The target is a NodB homology domain-containing protein from Candidatus Andersenbacteria, and the sequence used may be one domain of it. The site is a largely nonpolar helical surface bordered by polar side chains and loops. All structures and binding effects described here are computed, not measured.

Target sequence: MRGILTLVFDDGYKDVYDAVIPLLKKYRIRAVFAVPLSPMNTRIENEVVESVDHWQKTAEQEGHELAAHGITHHNLTTLSHTQLIEELAVPVKQLSAQTLVYPGGAYNDNVLTEAKKLYRAARTVKFGLESIPPLKPFELKTINYTKKNFSLARANLYALVAYLQNKWCIETFHMIRNRHSAMKHAVSLDDLEAHLDFIASIPISTLPIRNVINEYEK

Starting design, a 67-residue minibinder: PSAEEILKFLLKLFAGSSEDDKYYELLMRARPEKSTASKLIKFAESMLEEFEELDEEDDDDDDDDDD

Predicted complex (target, then binder):
């Protein structure tokens, strides 16, 4: 097996739950969903999120990883020490989470220190491919796709090069919407499906973050 | 992987998209059916390097702020 791809969907949007979960089942792909425990008014960026209970049930049934994304989705670097500990530790207990995804991509040395006590890995928003095993498992890099920067050719090429170089490509998505959406983080469902078709056509392994860390990080 | 397998994957990369016709033409001009695996890998890496430059130029920080 050569190269690894990981799909990460941040924020737990209901439209992702409704559209992407069945699509991943069709392709027999396990992915990562980073879900905050108690987003304000059941919305993030004014979009509806799916309940944590439904995410937990589906992830258990279908083998997806739930990554911690804080409780309230606040920037971790702005919290008091007591607030930071609670924001990091409660999701570990409630989700049995092994992986953190930094809310807003925000972290500093203090956040890193506390995350290392509680998690096995953490993903940033820093651009790039990772080695296998990763050199900095608490600063995992990603290719963060938005409406503006996603193209099918670009996404397929990152996956292909990860295979050819025996590297780990961590892809990040937020919203999956039809092509007519004005949301800046949205990628179309048709584009995602075409990308999954390409992934299925190359011999790259698709794994959740926890599986890569448990297999290759000792 | 073999050169034949790598070429197959590169050709699939271009399937269904006209936006990348320049890279397809560059690949085909290099007589890819006679290329080594190393040369085909370098071609893919060169494409990626160009895409990475475009990503850096666009420098979109929207993903750093989920709040």
């Amino acid at each position: 097996m050569r190269g690894i791809l990981t799909l990460v969907f941040d924020d737990g949007y209901k439209d992702v739950y409704d559209a992407v979960i069945p699509l991943l089942k069709k392709y027999r792909i396990r992915a990562v969903f980073a879900v905050p425990l108690s987003p304000m008014n059941t919305r993030i960026e004014n979009e509806v999120v799916e309940s944590v209970d439904h995410w937990q049930k589906t992830a258990e049934q279908e083998g997806h990883e739930l990554a911690a994304h804080g409780i309230t989705h606040h920037n971790l670097t702005t919290l008091s020490h007591t607030q930071l500990i609670e924001e990091l530790a409660v999701p570990v207990k409630q989700l049995s989470a092994q992986t953190l995804v930094y809310p807003g991509g925000a972290y500093n040395d203090n956040v890193l220190t506390e995350a290392k006590k509680l998690y096995r890995a953490a993903r940033t928003v820093k651009f790039g491919l990772e080695s296998i095993p990763p050199l900095k498992p608490f600063e995992l890099k990603t290719i963060n796709y938005t409406k503006k920067n996603f193209s099918l050719a670009r996404a397929n090429l990152y996956a292909l090069v990860a295979y050819l170089q025996n590297k780990w490509c961590i892809e990040t998505f937020h919203m999956i919407r039809n092509r007519h959406s004005a949301m800046k983080h949205a990628v179309s469902l048709d584009d995602l499906e075409a990308h999954l078709d390409f992934i299925a056509s190359i011999p790259i392994s698709t794994l959740p973050i926890r599986n890569v860390i448990n297999e290759y990080e000792k | 992987p073999s050169a034949e397998e790598i070429l197959k994957f590169l050709l699939k990369l271009f399937a269904g998209s006209s936006e990348d016709d320049k890279y397809y033409e560059l690949l085909m001009r290099a007589r890819p059916e006679k290329s080594t695996a190393s040369k085909l890998i370098k071609f893919a890496e060169s494409m990626l390097e160009e895409f990475e430059e475009l990503d850096e130029e666009d420098d979109d920080d929207d993903d750093d702020d989920d709040d």

The binder's first and third helices lie against target L157, L160, V161 and L164, and its acidic tail reaches target H73. Each round makes two substitutions in the working design, the best binder so far.

Round 1 changes A to G at position 44 and D to Y at position 63. The variant underperforms badly in silico, with no reliable binding pose. Binder A44, in the third helix, only grazes target L157, V161 and L164, and D63 in the tail skims target V125. Such light contacts explain little, though glycine may destabilize the helix.

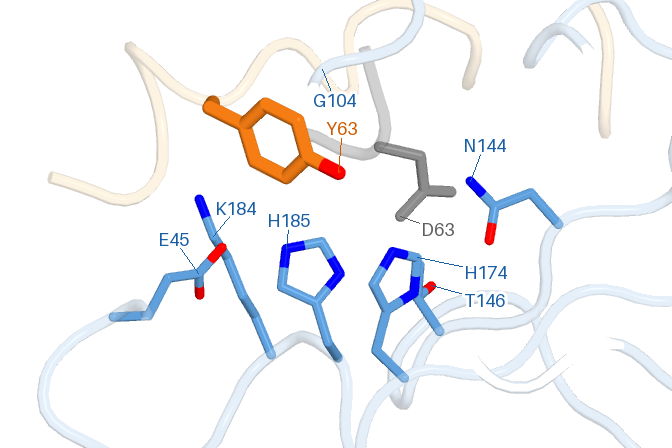
D to Y at position 63, overlaid on the earlier pose near target G104, K184 and H185, with the old side chain gray, the new one orange and target residues blue. The close-ups each come from a single predicted structure, whose polar contacts are dashed; the discussion ignores those that don't recur across predictions.

Round 2 changes I to V at position 41 and D to S at position 64. Predicted binding is essentially unchanged. The smaller valine still rests on target L164 from the third helix, and the tail gives up only a glancing contact with target G104. Neither substitution is kept.

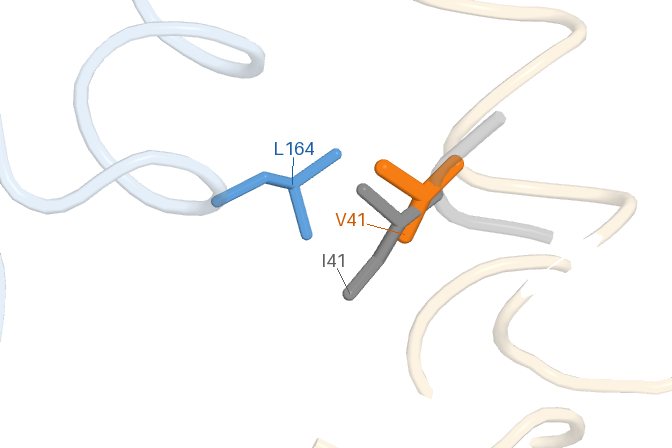
I to V at position 41, beside target L164.

Round 3 changes F to V at position 9 and D to N at position 55. The result is a far poorer predicted binder that cannot be placed with confidence. Binder F9, in the first helix, had covered target L160, Y163, I202 and P203, a patch valine may be too short to span. Binder D55, in the third helix, had formed a salt bridge with target R154, which neutral asparagine cannot do. Either change could be responsible.

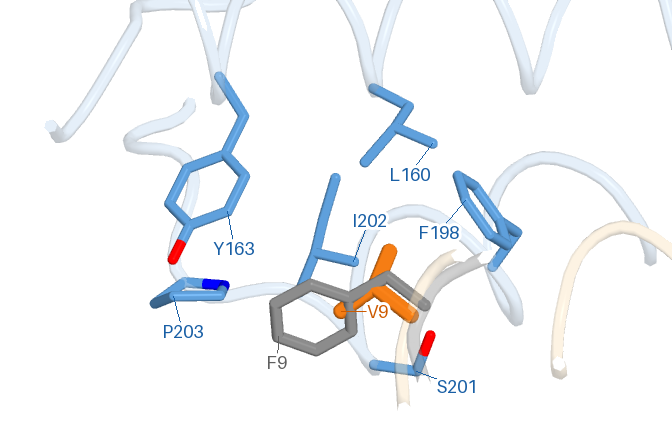
F to V at position 9, with target L160, Y163, I202 and P203.

Round 4 changes F to L at position 9 and D to Y at position 66. This variant underperforms in silico. Leucine keeps target L160 and I202 but loses Y163 and P203. Tyrosine removes a negative charge near target E45, yet also gives up the tail residue's contact with target H73. The pose shifts, and a new hydrogen bond from binder K12 to target S201 evidently does not compensate.

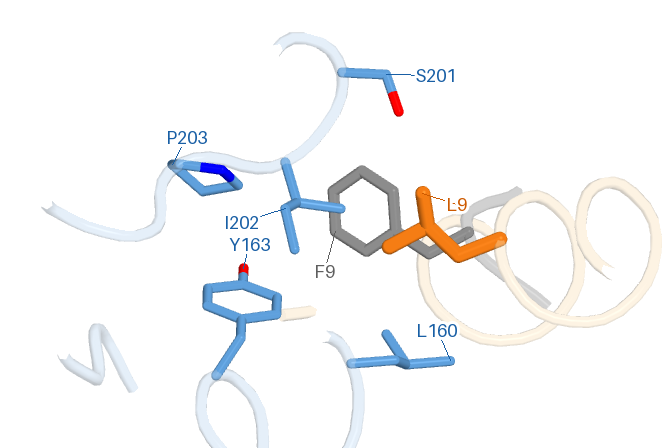
F to L at position 9, with target L160, Y163, I202 and P203.

Round 5 changes L to R at position 48 and L to W at position 54. Predicted binding falls sharply, and no dependable pose emerges. Binder L48, in the third helix, had nestled against target L157, Y158 and V161, whereas L54 had no stable contact. Burying a charge in that nonpolar patch is the likelier cause, although the tryptophan cannot be excluded.

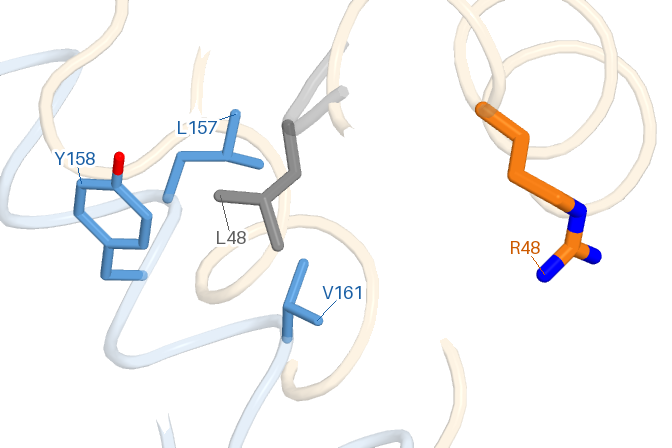
L to R at position 48, overlaid on the earlier pose near target L157, Y158 and V161.

Round 6 changes F to L at position 9 and D to V at position 55. The variant performs on a par with the working design in silico and is not kept. Leucine now retains target Y163, so it need not be harmful in itself. Valine touches target R154 but loses the salt bridge and a hydrogen bond to target Y158. Binder E52 takes over both, which may explain the tolerance, and binder K12 again bonds to target S201.

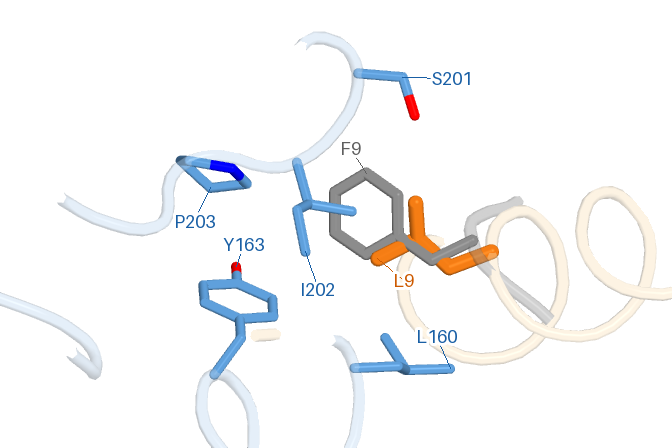
F to L at position 9, shown against target L160, Y163, S201 and I202.

Round 7 changes L to T at position 10 and L to M at position 13. The variant is a much poorer predicted binder, without a credible pose. Both leucines belong to the first helix, L10 meeting target L160 and L13 meeting target N156, L157 and F198. Threonine is smaller, more polar and less suited to a helix, and methionine is more flexible, so either could loosen this packing.

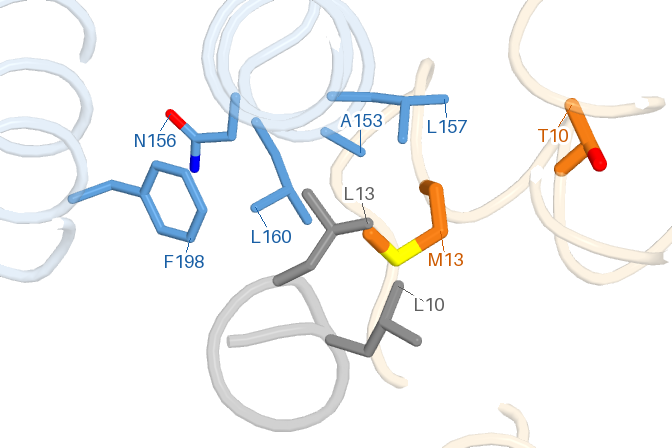
L to T at position 10 and L to M at position 13, overlaid on the earlier pose near target L157, L160 and F198.

Round 8 changes D to L at position 55 and D to S at position 67. Predicted binding holds roughly level, and the working design stays. Leucine trades the salt bridge for packing against target N149 and R154, while serine drops the tail's hydrogen bond to target H73. Neither aspartate appears essential, which points toward the valine at position 9 in round 3.

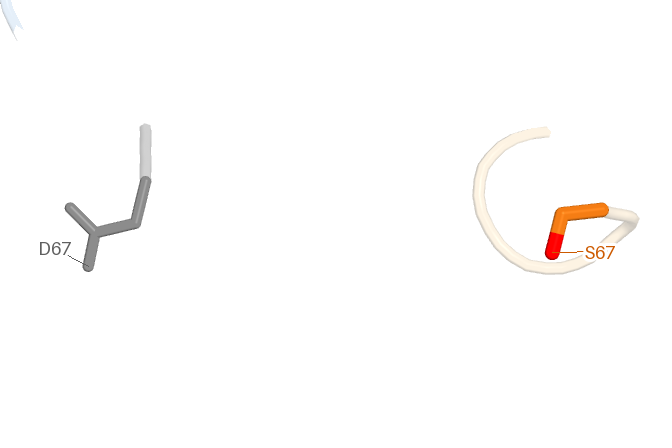
D to S at position 67, with the old binder overlaid on the new pose and no target residue close enough to draw.

Round 9 changes G to S at position 16 and D to F at position 62. The variant outperforms in silico and becomes the working design. Glycine in the first helix had no lasting contact, whereas serine brushes target L152 and N156. The pose shifts, bringing binder S17 against target A153. In the tail, a faint contact with target K184 disappears and phenylalanine finds no stable partner. Serine may steady the helix, but neither substitution is tested alone.

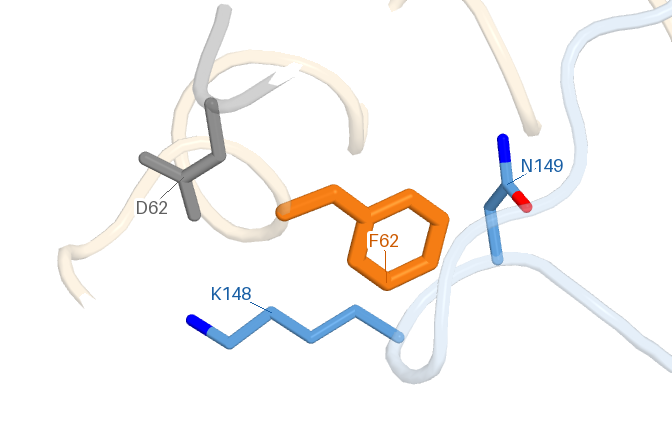
D to F at position 62, with the old binder overlaid on the new pose near target K148 and N149.

Round 10 changes L to F at position 10 and D to T at position 66. The result is a poorer predicted binder. Phenylalanine reaches target L164 as well as L160, and threonine, replacing a now unengaged aspartate, grazes target E45. In the shifted pose, binder D58 forms a salt bridge with target K148, and binder F62 meets target V125 and N144. However, binder L48 loses its packing with target L157, as does binder E52 with target Y158. These central contacts may matter more than the peripheral gains.

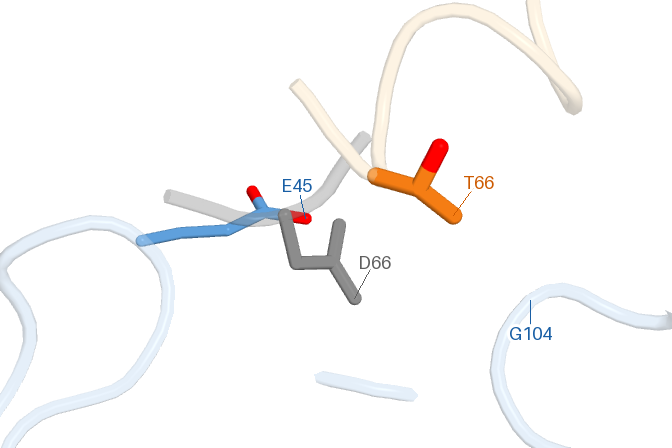
D to T at position 66, with the old binder overlaid on the new pose near target E45 and G104.

Round 11 changes M to F at position 47 and E to F at position 52. The variant falls far behind in silico and has no trustworthy pose. In the third helix, M47 had lain against target L157, and E52 against target F127 and Y158. Rigid rings may crowd this face, and replacing the glutamate also removes a potential partner for target R154.

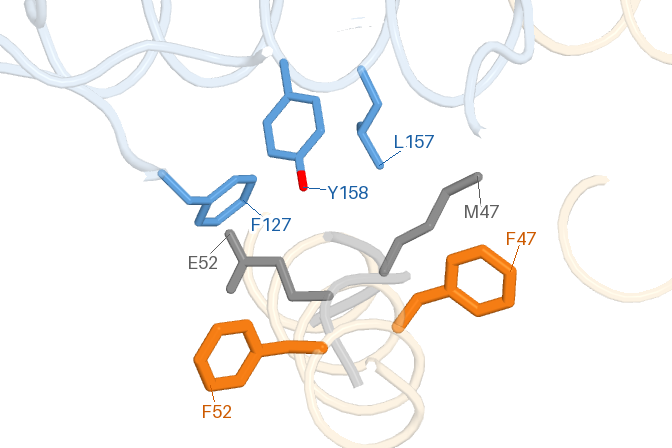
M to F at position 47 and E to F at position 52, overlaid on the earlier pose near target F127, L157 and Y158.

Round 12 changes A to L at position 44 and L to R at position 48. Predicted binding is much weaker, with no convincing pose. Leucine may be too large where alanine just fits beside target L157, V161 and L164. Arginine again faces the nonpolar patch at target L157, Y158 and V161, strengthening the suspicion from round 5 without isolating it.

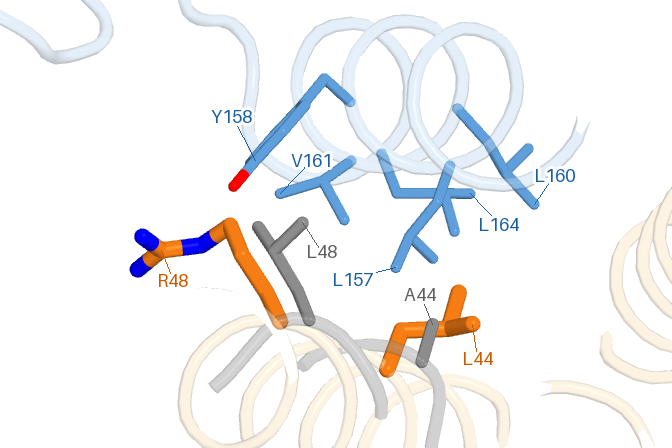
A to L at position 44 and L to R at position 48, with target L157, Y158, V161 and L164.

Round 13 changes F to V at position 51 and D to N at position 67. This is a better predicted binder, and both substitutions are carried forward. Valine, in the third helix, keeps target R154 but releases L157. Asparagine makes a backbone hydrogen bond with target E45, where the aspartate had been unengaged. As the pose shifts, binder S17 eases away from target A153, while binder D21 hydrogen-bonds to target S151 and the backbone of L152 and A153. Removing the ring may let that binder loop settle closer.

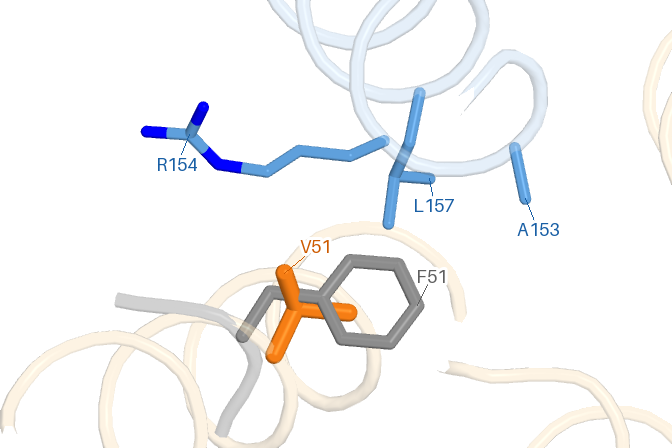
F to V at position 51, with target A153, R154 and L157.

Round 14 changes I to Y at position 6 and N to H at position 67. The variant underperforms severely in silico, leaving its pose uncertain. Binder I6, in the first helix, had packed against target L164, where a bulky tyrosine may not fit. The bond to target E45 could also be affected, though earlier changes at position 67 were tolerated.

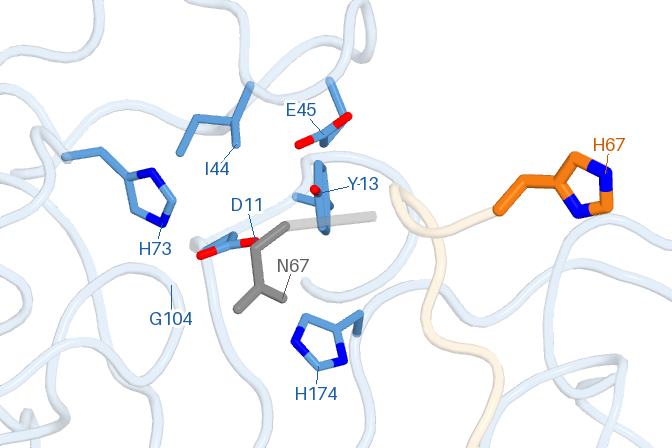
N to H at position 67, overlaid on the earlier pose near target I44, E45 and H73.

Round 15 changes S to V at position 17 and M to L at position 47. The variant outperforms in silico and replaces the working design. Valine turns a marginal loop contact with target A153 into firm nonpolar packing, and leucine preserves the contact with target L157. Both suit their nonpolar neighbors, and their contributions cannot be separated.

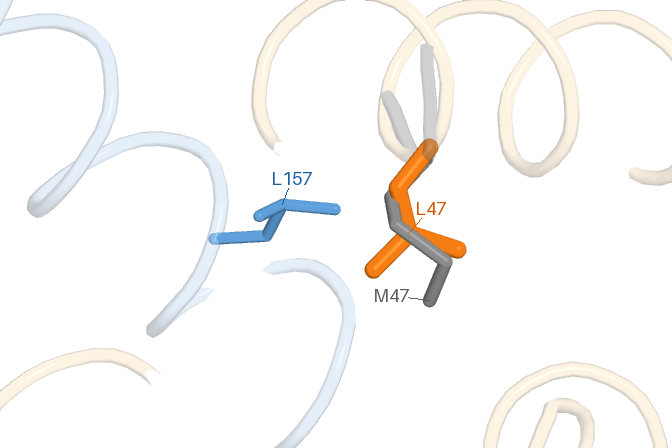
M to L at position 47, beside target L157.

This variant is the best overall, a far better predicted binder than the start, with a confidently modelled interface. It carries the new binder residues S16, V17, L47, V51, F62 and N67.

Final design: PSAEEILKFLLKLFASVSEDDKYYELLMRARPEKSTASKLIKFAESLLEEVEELDEEDDDDFDDDDN

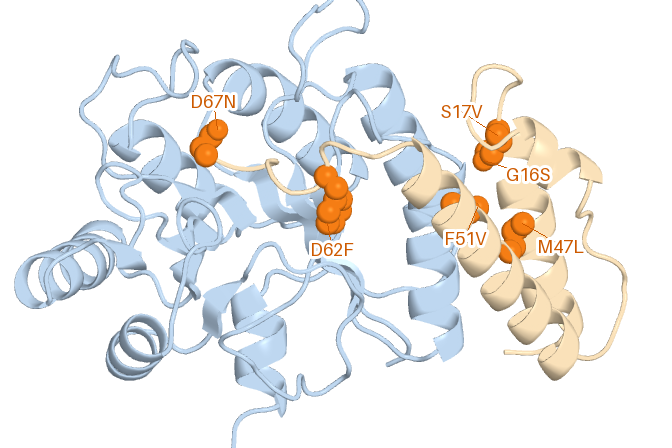
The final complex, with the target pale blue, the binder pale orange and side chains that differ from the start as orange spheres.

For this target, the predictions favor mainly aliphatic packing along L157, L160, V161 and L164, supplied by binder I6, L10, L13, I41, L47 and L48. Binder position 9 suits a large nonpolar side chain, phenylalanine or sometimes leucine, against target Y163 and I202. Compact residues suit binder positions 17 and 51, beside target A153 and R154.

At the rim, the favored design pairs binder D21 with target S151 and the adjoining backbone, and binder E45 with target Q165. Binder E52 and D55 both engage target R154, although D55 appears replaceable. Tail contacts come and go.

Since substitutions come in pairs, the cautions are inferences. The predictions disfavor charge at binder position 48, valine at 9, glycine or leucine at 44, threonine at 10 combined with methionine at 13, and new aromatic rings at 6, 10, 47 or 52.